# Fitting a minibinder to the copper chaperone PCu(A)C

A methionine on one of the target's strands offers a binder two things at once: a backbone to pair with and a flexible, nonpolar side chain to cover. It belongs to the copper chaperone PCu(A)C from Rhodospirillales, paired here with a 65-residue minibinder.

Target sequence: MTMPAAASKGPITVTGAWARPTIAKMKISAAYFAATIADGATDTLIAAKTPVADKAELHQHIMQGDVAKMRPVDAVPLSPGHPVVFQPGGYHIMIMGVKNPPLREGTTFPLTLTFEKAGDVTVTVNVSKMGSGMSHGTMDHGKMDHGQHK

Starting binder: GRFIMEATLGNITAYVYEARYSYIFVARDDKGRVLDVEEVPKSELKTHEMVFFKAFEIRFNLLKQ

This is the structural model for those sequences.
Amino acid sequence: MTMPAAASKGPITVTGAWARPTIAKMKISAAYFAATIADGATDTLIAAKTPVADKAELHQHIMQGDVAKMRPVDAVPLSPGHPVVFQPGGYHIMIMGVKNPPLREGTTFPLTLTFEKAGDVTVTVNVSKMGSGMSHGTMDHGKMDHGQHK
Amino acid sequence: GRFIMEATLGNITAYVYEARYSYIFVARDDKGRVLDVEEVPKSELKTHEMVFFKAFEIRFNLLKQ
Repeated sequence: MTMPAAASKGPITVTGAWARPTIAKMKISAAYFAATIADGATDTLIAAKTPVADKAELHQHIMQGDVAKMRPVDAVPLSPGHPVVFQPGGYHIMIMGVKNPPLREGTTFPLTLTFEKAGDVTVTVNVSKMGSGMSHGTMDHGKMDHGQHK
Repeated sequence: GRFIMEATLGNITAYVYEARYSYIFVARDDKGRVLDVEEVPKSELKTHEMVFFKAFEIRFNLLKQ
């Protein structure tokens, strides 16, 4: 079992950083992690950057009925007892203009998160197919599930 | 096709429609003008997550130009 990537700076702890492999011709990926802040402190995540891509931005994935909407966000606040979770279907770091080499399963890259008070925190991001793919891949497409027919 | 997704980067939004064999991406600026239309076979984008990433790539390429 690979230990989750983790980094701490002052009251900030960032854990579980991972990103999708880049898909053939596309220069896009998304990174995910969890961030917490110690009792007695507050902070705000305001930016991201990585040397492996031209641009990294904070984004939010929202479902409105059956339609997925994905929008940049300026800032994500952190307060004690309220972990900020970047996960598929929620917040993510959109990584755009991925340079060569592409992001491949089993490799790592640095992601720097900028917090308004704590400053820059750099985490090691594990490139992995895990996460939302687990929910998609937990059902084999065999004919054992009869609940879907009209 | 059925409207399934929108993704915004800067002042450009990609609207994604699902057709029988393809996804159709329509990029518009904040004034509603169509900047690009791209049709991609479903064989190239096998998961909705891949469709997401394609929508961002189209807008990123338009902003880079």

Every structure and outcome here is a computed prediction, and none is a laboratory measurement.

That methionine is Met70. At the start, the binder's first strand makes backbone hydrogen bonds with target Ala68 and Met70, while its helix lays phenylalanines across a surface that includes target Ile28, Met94 and Met96. Each candidate is made from the best design so far, the incumbent, and compared with it.

## Around the target's Met70

In which direction does A7L+F52M+L63E push binding? Binder Ala7, on the first strand, only grazes target Met70; on the helix, Phe52 rests against that methionine and Leu63 has no steady partner.

Upward, in the prediction, and this candidate becomes the incumbent. Leu7 now sits against target Met70, Met52 touches Met70 and His92, and Glu63 forms a salt bridge with target Lys55. Better nonpolar fit and charge pairing may both help, though this comparison cannot separate them.

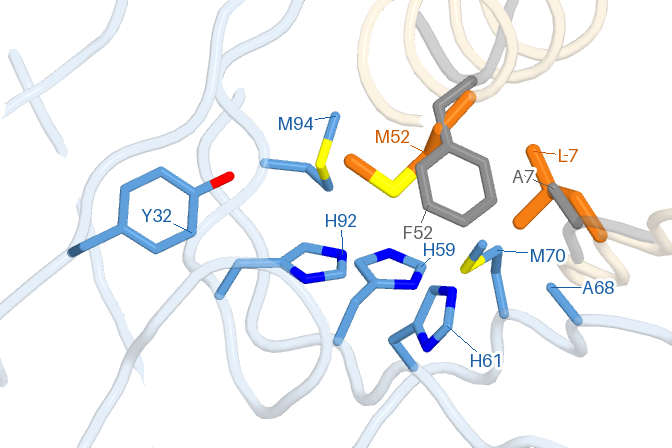
F52M and A7L beside target Met70 and His92, with old side chains in gray, new ones in orange and target residues in blue. These views use one predicted model apiece and draw its polar contacts as dashes; the text counts only contacts that most of the models share.

If M52F is introduced, does binding go down? Binder Met52 lies against target Met70 and His92.

Yes, predicted binding drops sharply, so Met52 stays. Phenylalanine keeps target Met70 but trades His92 for Met94. Binder Glu49 also loses a hydrogen bond to target Tyr32, and binder Glu57 leaves target Ile28. A flexible chain probably fits here better than a rigid ring.

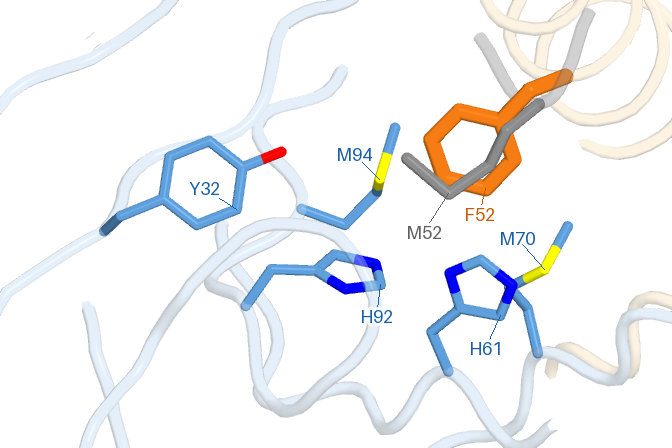
M52F among target Met70, His92 and Met94.

Would M5Y+E6Y+E57M be preferred over the incumbent? On the binder's strand, Met5 touches target Ala68 and Met70, while Glu6 pairs with their backbones, touches Lys69 and forms a salt bridge with Arg71. The helix's Glu57 lies against target Met26 and Ile28.

No, the incumbent is predicted to bind far better. The candidate cannot be placed reliably, so no contacts explain the loss. Adjacent tyrosines might crowd the paired strands.

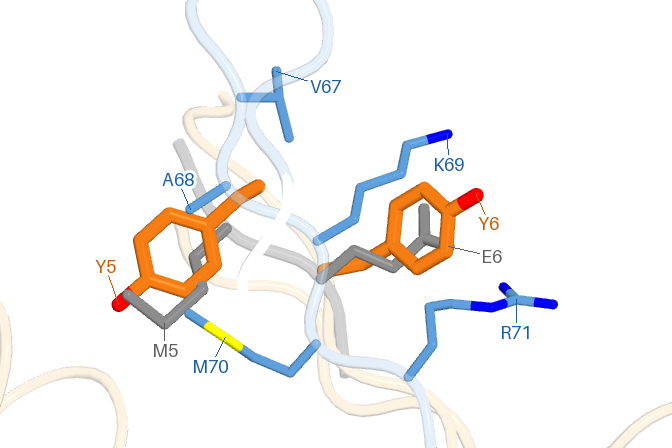
E6Y and M5Y, laid onto the earlier design's pose, beside target Val67 through Arg71.

Does L7A+M52F+F60Y weaken or strengthen the binder's grip? Binder Leu7 and Met52 cover target Met70, the latter also reaching His92, and the helix's Phe60 touches target Lys55, Met96 and Gly97.

It weakens the modelled grip, and the incumbent stands. Ala7 scarcely reaches target Met70, while Phe52 meets His61, Ala68 and Met70. Tyr60 gives up target Lys55 but hydrogen-bonds to Asp54. M52F is a likely contributor, having already hurt alone.

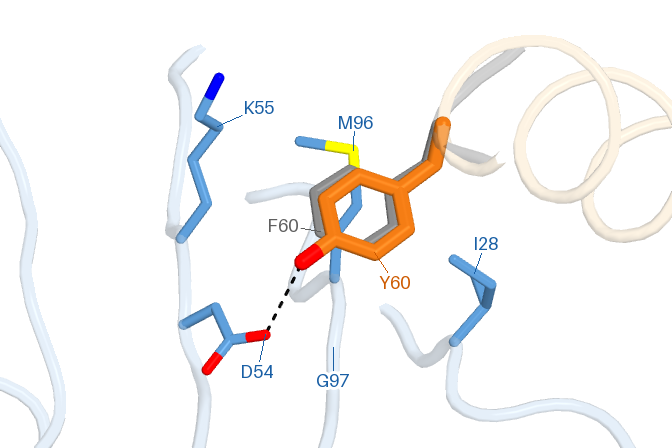
F60Y near target Asp54, Met96 and Gly97.

Does F3L+F60Y compromise binding? Binder Phe3, early in the first strand, touches target Val67, and binder Phe60 meets target Lys55, Met96 and Gly97.

It doesn't; predicted binding strengthens, and both mutations carry forward. Leu3 still touches target Val67. Tyr60 keeps the old ring's partners and adds a hydrogen bond to target Asp54. A hydroxyl plausibly suits this border between nonpolar and acidic surface, although F3L may share the credit.

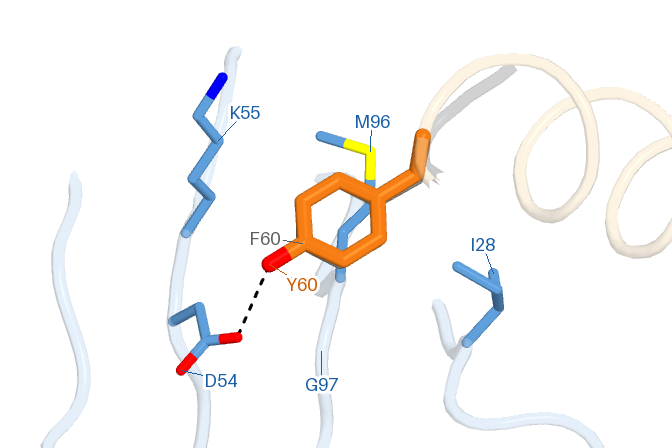
F60Y with target Asp54, Lys55, Met96 and Gly97.

## The helix face and the paired strand

Which way does E49N move binding? The helix's Glu49 lies against target Arg20, forms a salt bridge with it and hydrogen-bonds to target Tyr32.

Steeply downward, by prediction, so Glu49 stays. Asn49 still touches target Arg20 but makes neither polar link, and binder Met52 loses target His92. The shorter, neutral side chain apparently lacks the reach and charge this spot favors.

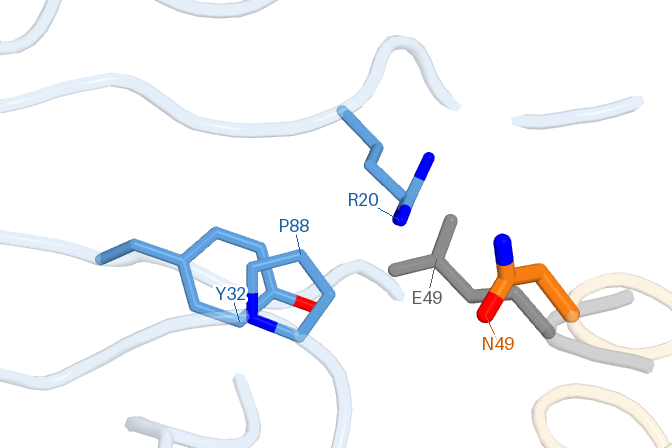
E49N near target Arg20, Tyr32 and Pro88.

With I4P+L7H in the binder's strand, does binding fall? Ile4 makes a backbone hydrogen bond with target Ala68, and Leu7 covers target Met70.

Yes, computed binding falls a long way, and neither mutation is kept. Pro4 retains the backbone bond, but His7 only brushes target Met70. The pose shifts: binder Met5 loses its contact with Met70, Glu6 its backbone bond there, and Leu3 its hold on target Val67, while binder Glu49 gains target His61 and Pro88. Proline may distort the strand, and polar histidine may suit methionine poorly.

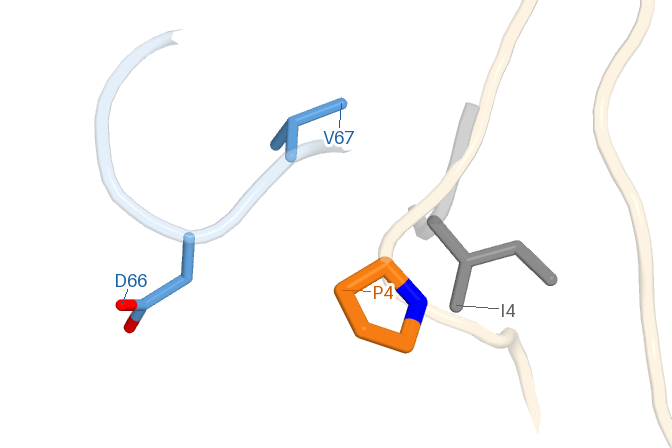
I4P beside target Asp66 and Val67.

Would the T8I candidate engage the target better than the incumbent? Thr8, at the end of the binder's first strand, lightly brushes target Met70, Arg71 and Pro72.

No, neither is predicted to bind better, and Thr8 remains. Ile8 makes a backbone hydrogen bond with target Met70, but an extra modelled contact need not improve the whole interface.

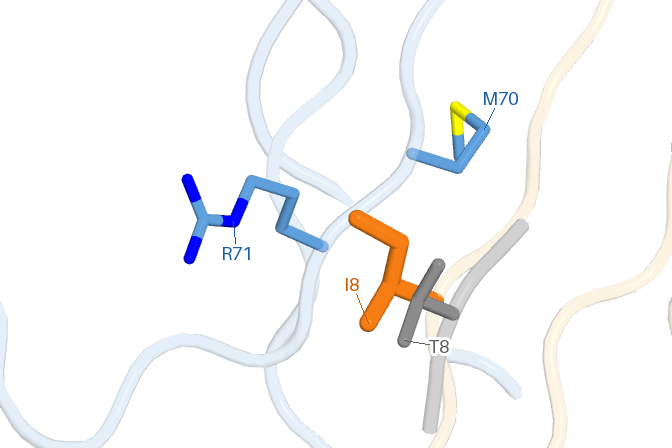
T8I beside target Met70 and Arg71.

Does E49Y+E57M+Y60L loosen or tighten the helix's hold? Binder Glu49 bonds to target Arg20 and Tyr32, binder Glu57 touches target Met26 and Ile28, and binder Tyr60 bonds to target Asp54 while touching Lys55, Met96 and Gly97.

It greatly loosens the predicted hold, and the candidate is dropped. Tyr49 touches target Arg20 and Ile23 without a salt bridge, Met57 keeps only Met26, and Leu60 meets Ile28 and Met96 without bonding to Asp54. Binder Phe56 also leaves target Met70. The missing polar links are a plausible cause, consistent with E49N.

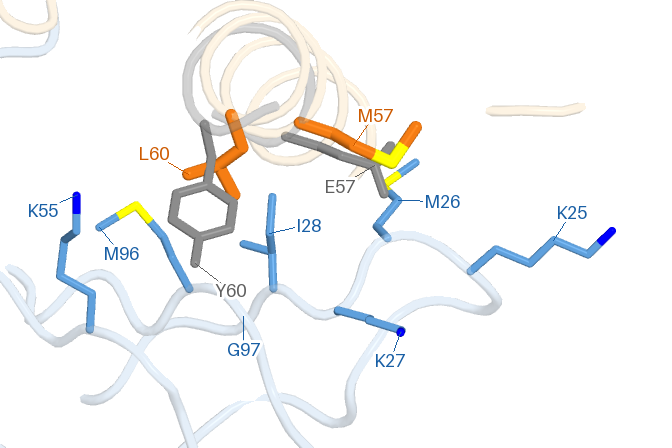
Y60L and E57M near target Met26, Ile28 and Met96.

Is binding compromised by R33K+E63L? Arg33, in a binder loop, has no steady target contact, while the helix's Glu63 pairs with target Lys55.

Yes, severely in the prediction, so the incumbent stays. Neither new residue holds the target, the salt bridge disappears, and binder Tyr60 also loses target Lys55. E63L is the likelier cause, since R33K preserves charge away from the interface, but neither is tested alone.

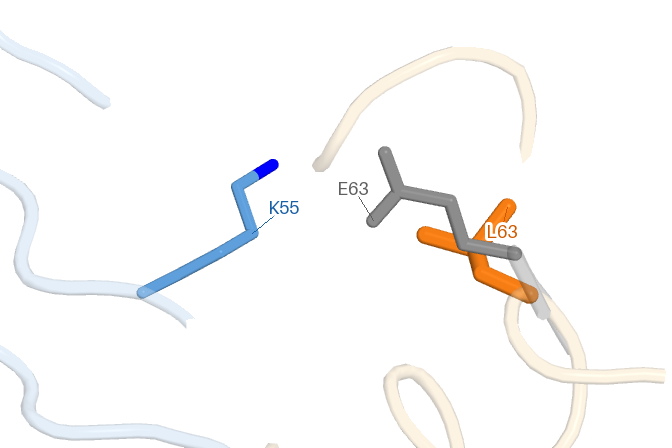
E63L opposite target Lys55.

## The contact surface and the fold behind it

In which direction does R20K+E38Q send binding? The binder's own Arg20, in a loop, and Glu38, on its fourth strand, have no lasting target contacts.

Nowhere; predicted binding stays about level, and the incumbent remains. Lys20 and Gln38 find no partners either, which probably explains the indifference.

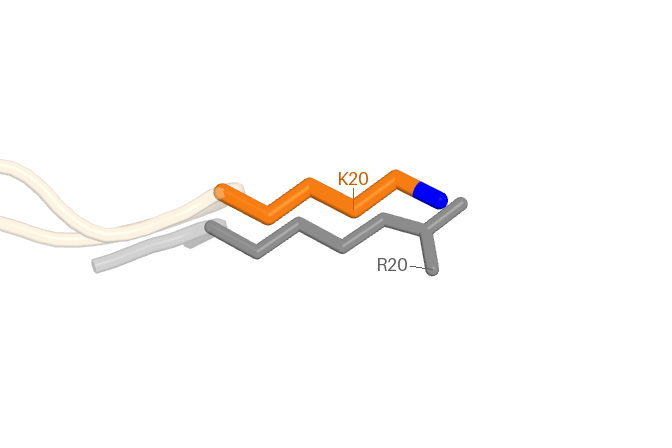
R20K on the binder, with no target residue close enough to draw.

If T8I+A55L is introduced, does binding drop? Binder Thr8 grazes target Met70, Arg71 and Pro72, and the helix's Ala55 has no steady partner.

No, it holds steady in the model, and the pair is not adopted. Ile8 bonds to the backbone of target Met70, Leu55 just reaches that residue, and binder Glu57 gains a hydrogen bond to target Lys27's backbone. These additions seem too small to matter here.

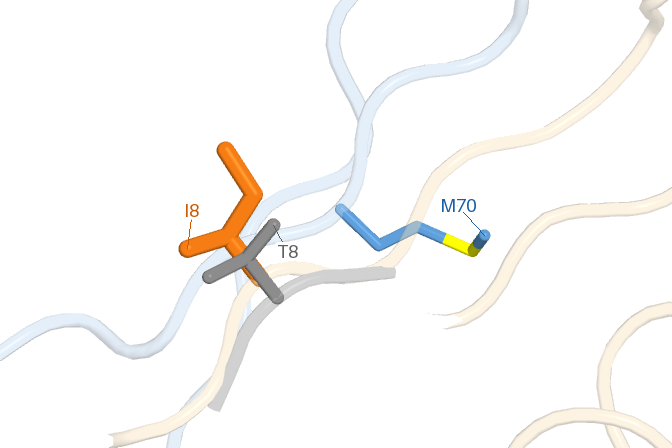
T8I next to target Met70.

Would I4Q+M5R be favored over the incumbent? In the binder's strand, Ile4 pairs with the backbone of target Ala68, and Met5 rests on Ala68 and Met70.

No, the incumbent is expected to bind far better. No dependable pose emerges, leaving the reason uncertain. Putting polar and charged side chains in place of nonpolar ones may unsettle the strand or its fit against target Met70.

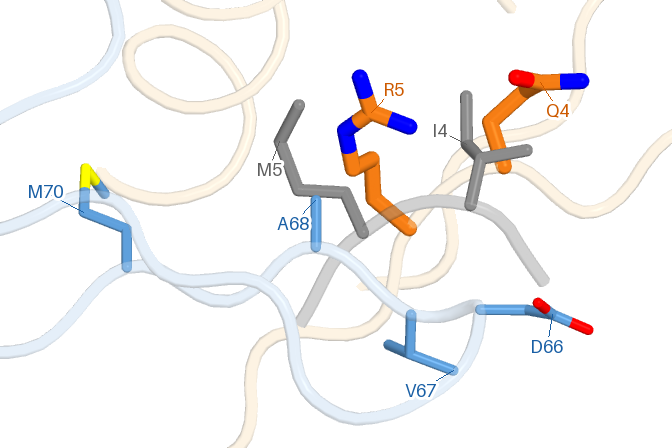
M5R and I4Q with target Val67, Ala68 and Met70.

Does Y21D weaken or strengthen the grip? Tyr21 sits in a binder loop without steady target contact.

Neither; the computed grip is essentially unchanged, and Tyr21 is retained. Asp21 also stays clear of the target, presumably why so large a chemical change is tolerated.

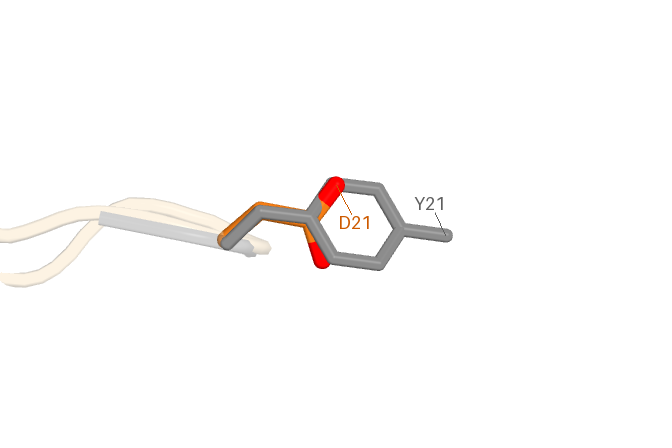
Y21D on the binder, with no target residue near enough to show.

Does L3V+F53L impair binding? Binder Leu3 touches target Val67, and the helix's Phe53 nestles among target Arg20, Met26, Ile28, Ser29, Ala30 and Met94.

Yes, predicted binding suffers badly, and the incumbent stands. Val3 hardly reaches target Val67, Leu53 keeps only Ile28 and Ser29, and binder Phe56 loses Ile28. Leucine probably underfills the space the ring occupies, though shortening binder position 3 may also cost something.

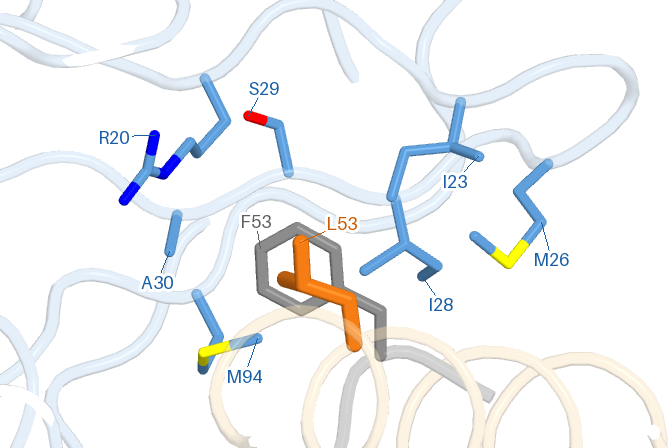
F53L among target Arg20, Met26, Ile28, Ser29, Ala30 and Met94.

Which way does A14I push binding? Ala14, on the binder's second strand, makes no steady contact with the target.

Upward, according to the prediction, giving a new incumbent. Ile14 has no steady target contact either, so contacts do not explain the gain. A larger, strand-favoring side chain might support the binder's own fold.

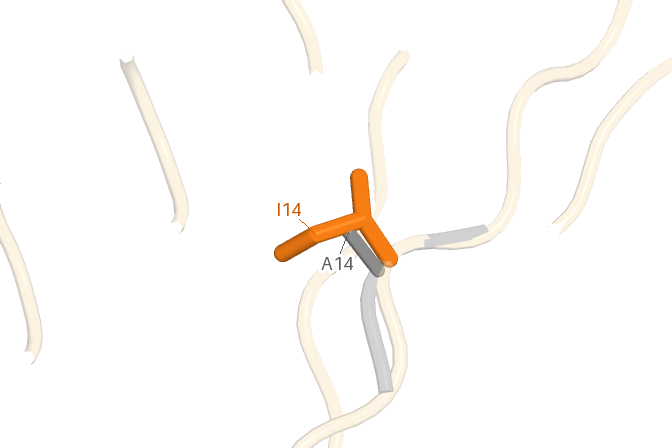
A14I on the binder, with no target residue close enough to appear.

## Where strand and helix meet the target's sheet

With binder Ile14 in place, does T8I+A55L lower binding? Binder Thr8 now makes a backbone hydrogen bond with target Met70, while Ala55 still lacks a partner.

No, predicted binding rises, and both mutations are kept. Ile8 preserves the bond and leans on target Arg71, and Leu55 skims Met70. Binder Arg59 gains a salt bridge with target Glu57 and touches Met96, though it nears the like-charged Lys55. Meanwhile binder Met5, Leu9 and His48 lose target Ala68, His59 and His61, respectively. The same pair is neutral alongside Ala14, suggesting that its value depends on the surrounding fold.

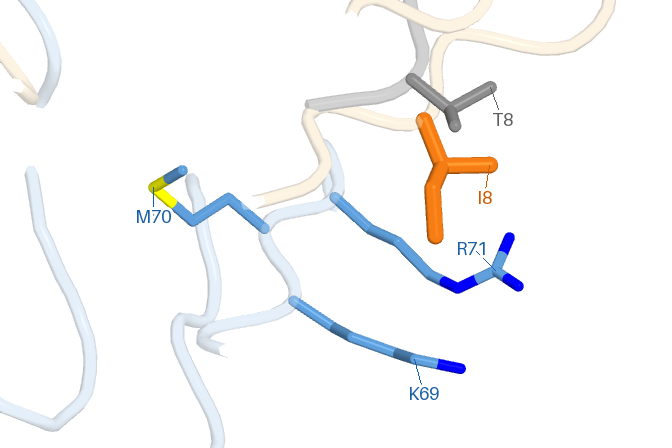
T8I alongside target Lys69, Met70 and Arg71.

Would M52R be preferred for engaging the target? In this incumbent, the helix's Met52 touches only target Met70.

No, the incumbent binds better in the model and stays. Arg52 still touches target Met70, binder Phe56 gains that contact, and binder Glu6 forms a salt bridge with target Lys69. These contacts do not explain the decline; placing a charge in nonpolar surroundings may.

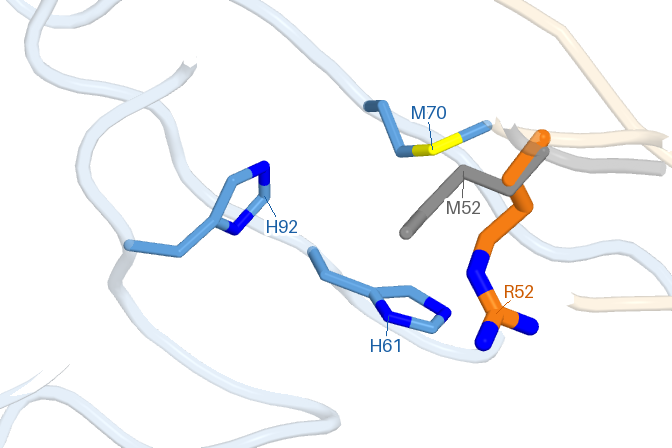
M52R near target His61, Met70 and His92.

Does L3K+L7P+R59M strengthen or weaken the binder's hold? Its Leu3 and Leu7 touch target Val67 and Met70, respectively, and its Arg59 pairs with target Glu57 beside Met96 and Lys55.

It weakens the predicted hold greatly, and the incumbent remains. The candidate has no trustworthy pose from which to read contacts. Proline, lacking a backbone amide hydrogen, could disrupt the strand, but the other mutations may contribute.

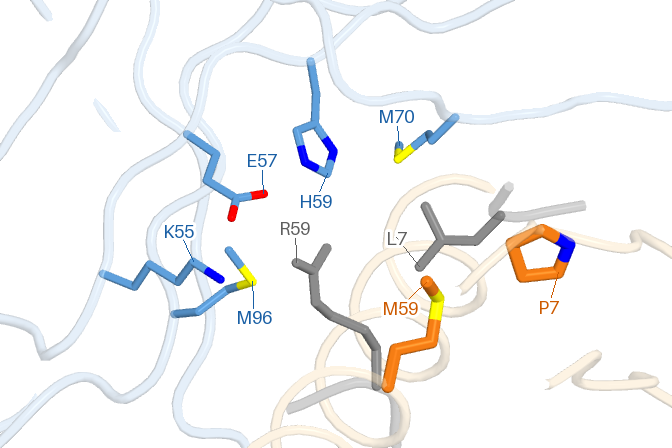
R59M and L7P with target Lys55, Glu57, Met70 and Met96.

## The whole interface

The best design carries F3L+A7L+T8I+A14I+F52M+A55L+F60Y+L63E. Its interface is confidently modelled, and it is predicted to bind far better than the starting binder.

Final sequence: GRLIMELILGNITIYVYEARYSYIFVARDDKGRVLDVEEVPKSELKTHEMVMFKLFEIRYNLEKQ

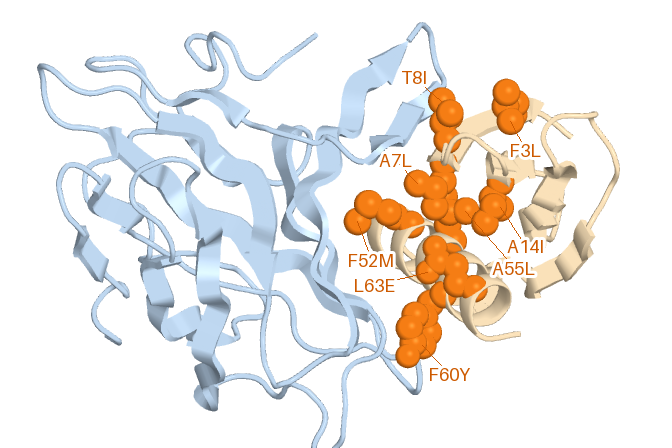
The whole final complex, with the target pale blue, the binder pale orange and side chains that differ from the start as orange spheres.

The predictions favor a binder strand whose positions 4, 6 and 8 pair with the backbone of target Ala68 and Met70. Nonpolar side chains at binder positions 5, 7 and 52 surround Met70, with methionine preferred at 52 over phenylalanine or arginine. Behind this surface, isoleucine is favored at binder position 14, and with it the pair Ile8 and Leu55.

Along the helix, the favored design sets aromatic rings between acidic ends. Binder Phe53 covers the patch around target Ile28, Phe56 (never varied) meets target His59, His61 and Met94, and Tyr60 spans target Met96 and Asp54. Binder Glu49 and Glu63 answer the positive charges of target Arg20 and Lys55.

The predictions argue against removing those acids, shrinking binder Phe53, putting proline in the paired strand or placing bulky polar side chains against target Met70. Only the preferences at binder positions 14, 49 and 52 rest on single mutations; the others are inferred from combinations and modelled contacts.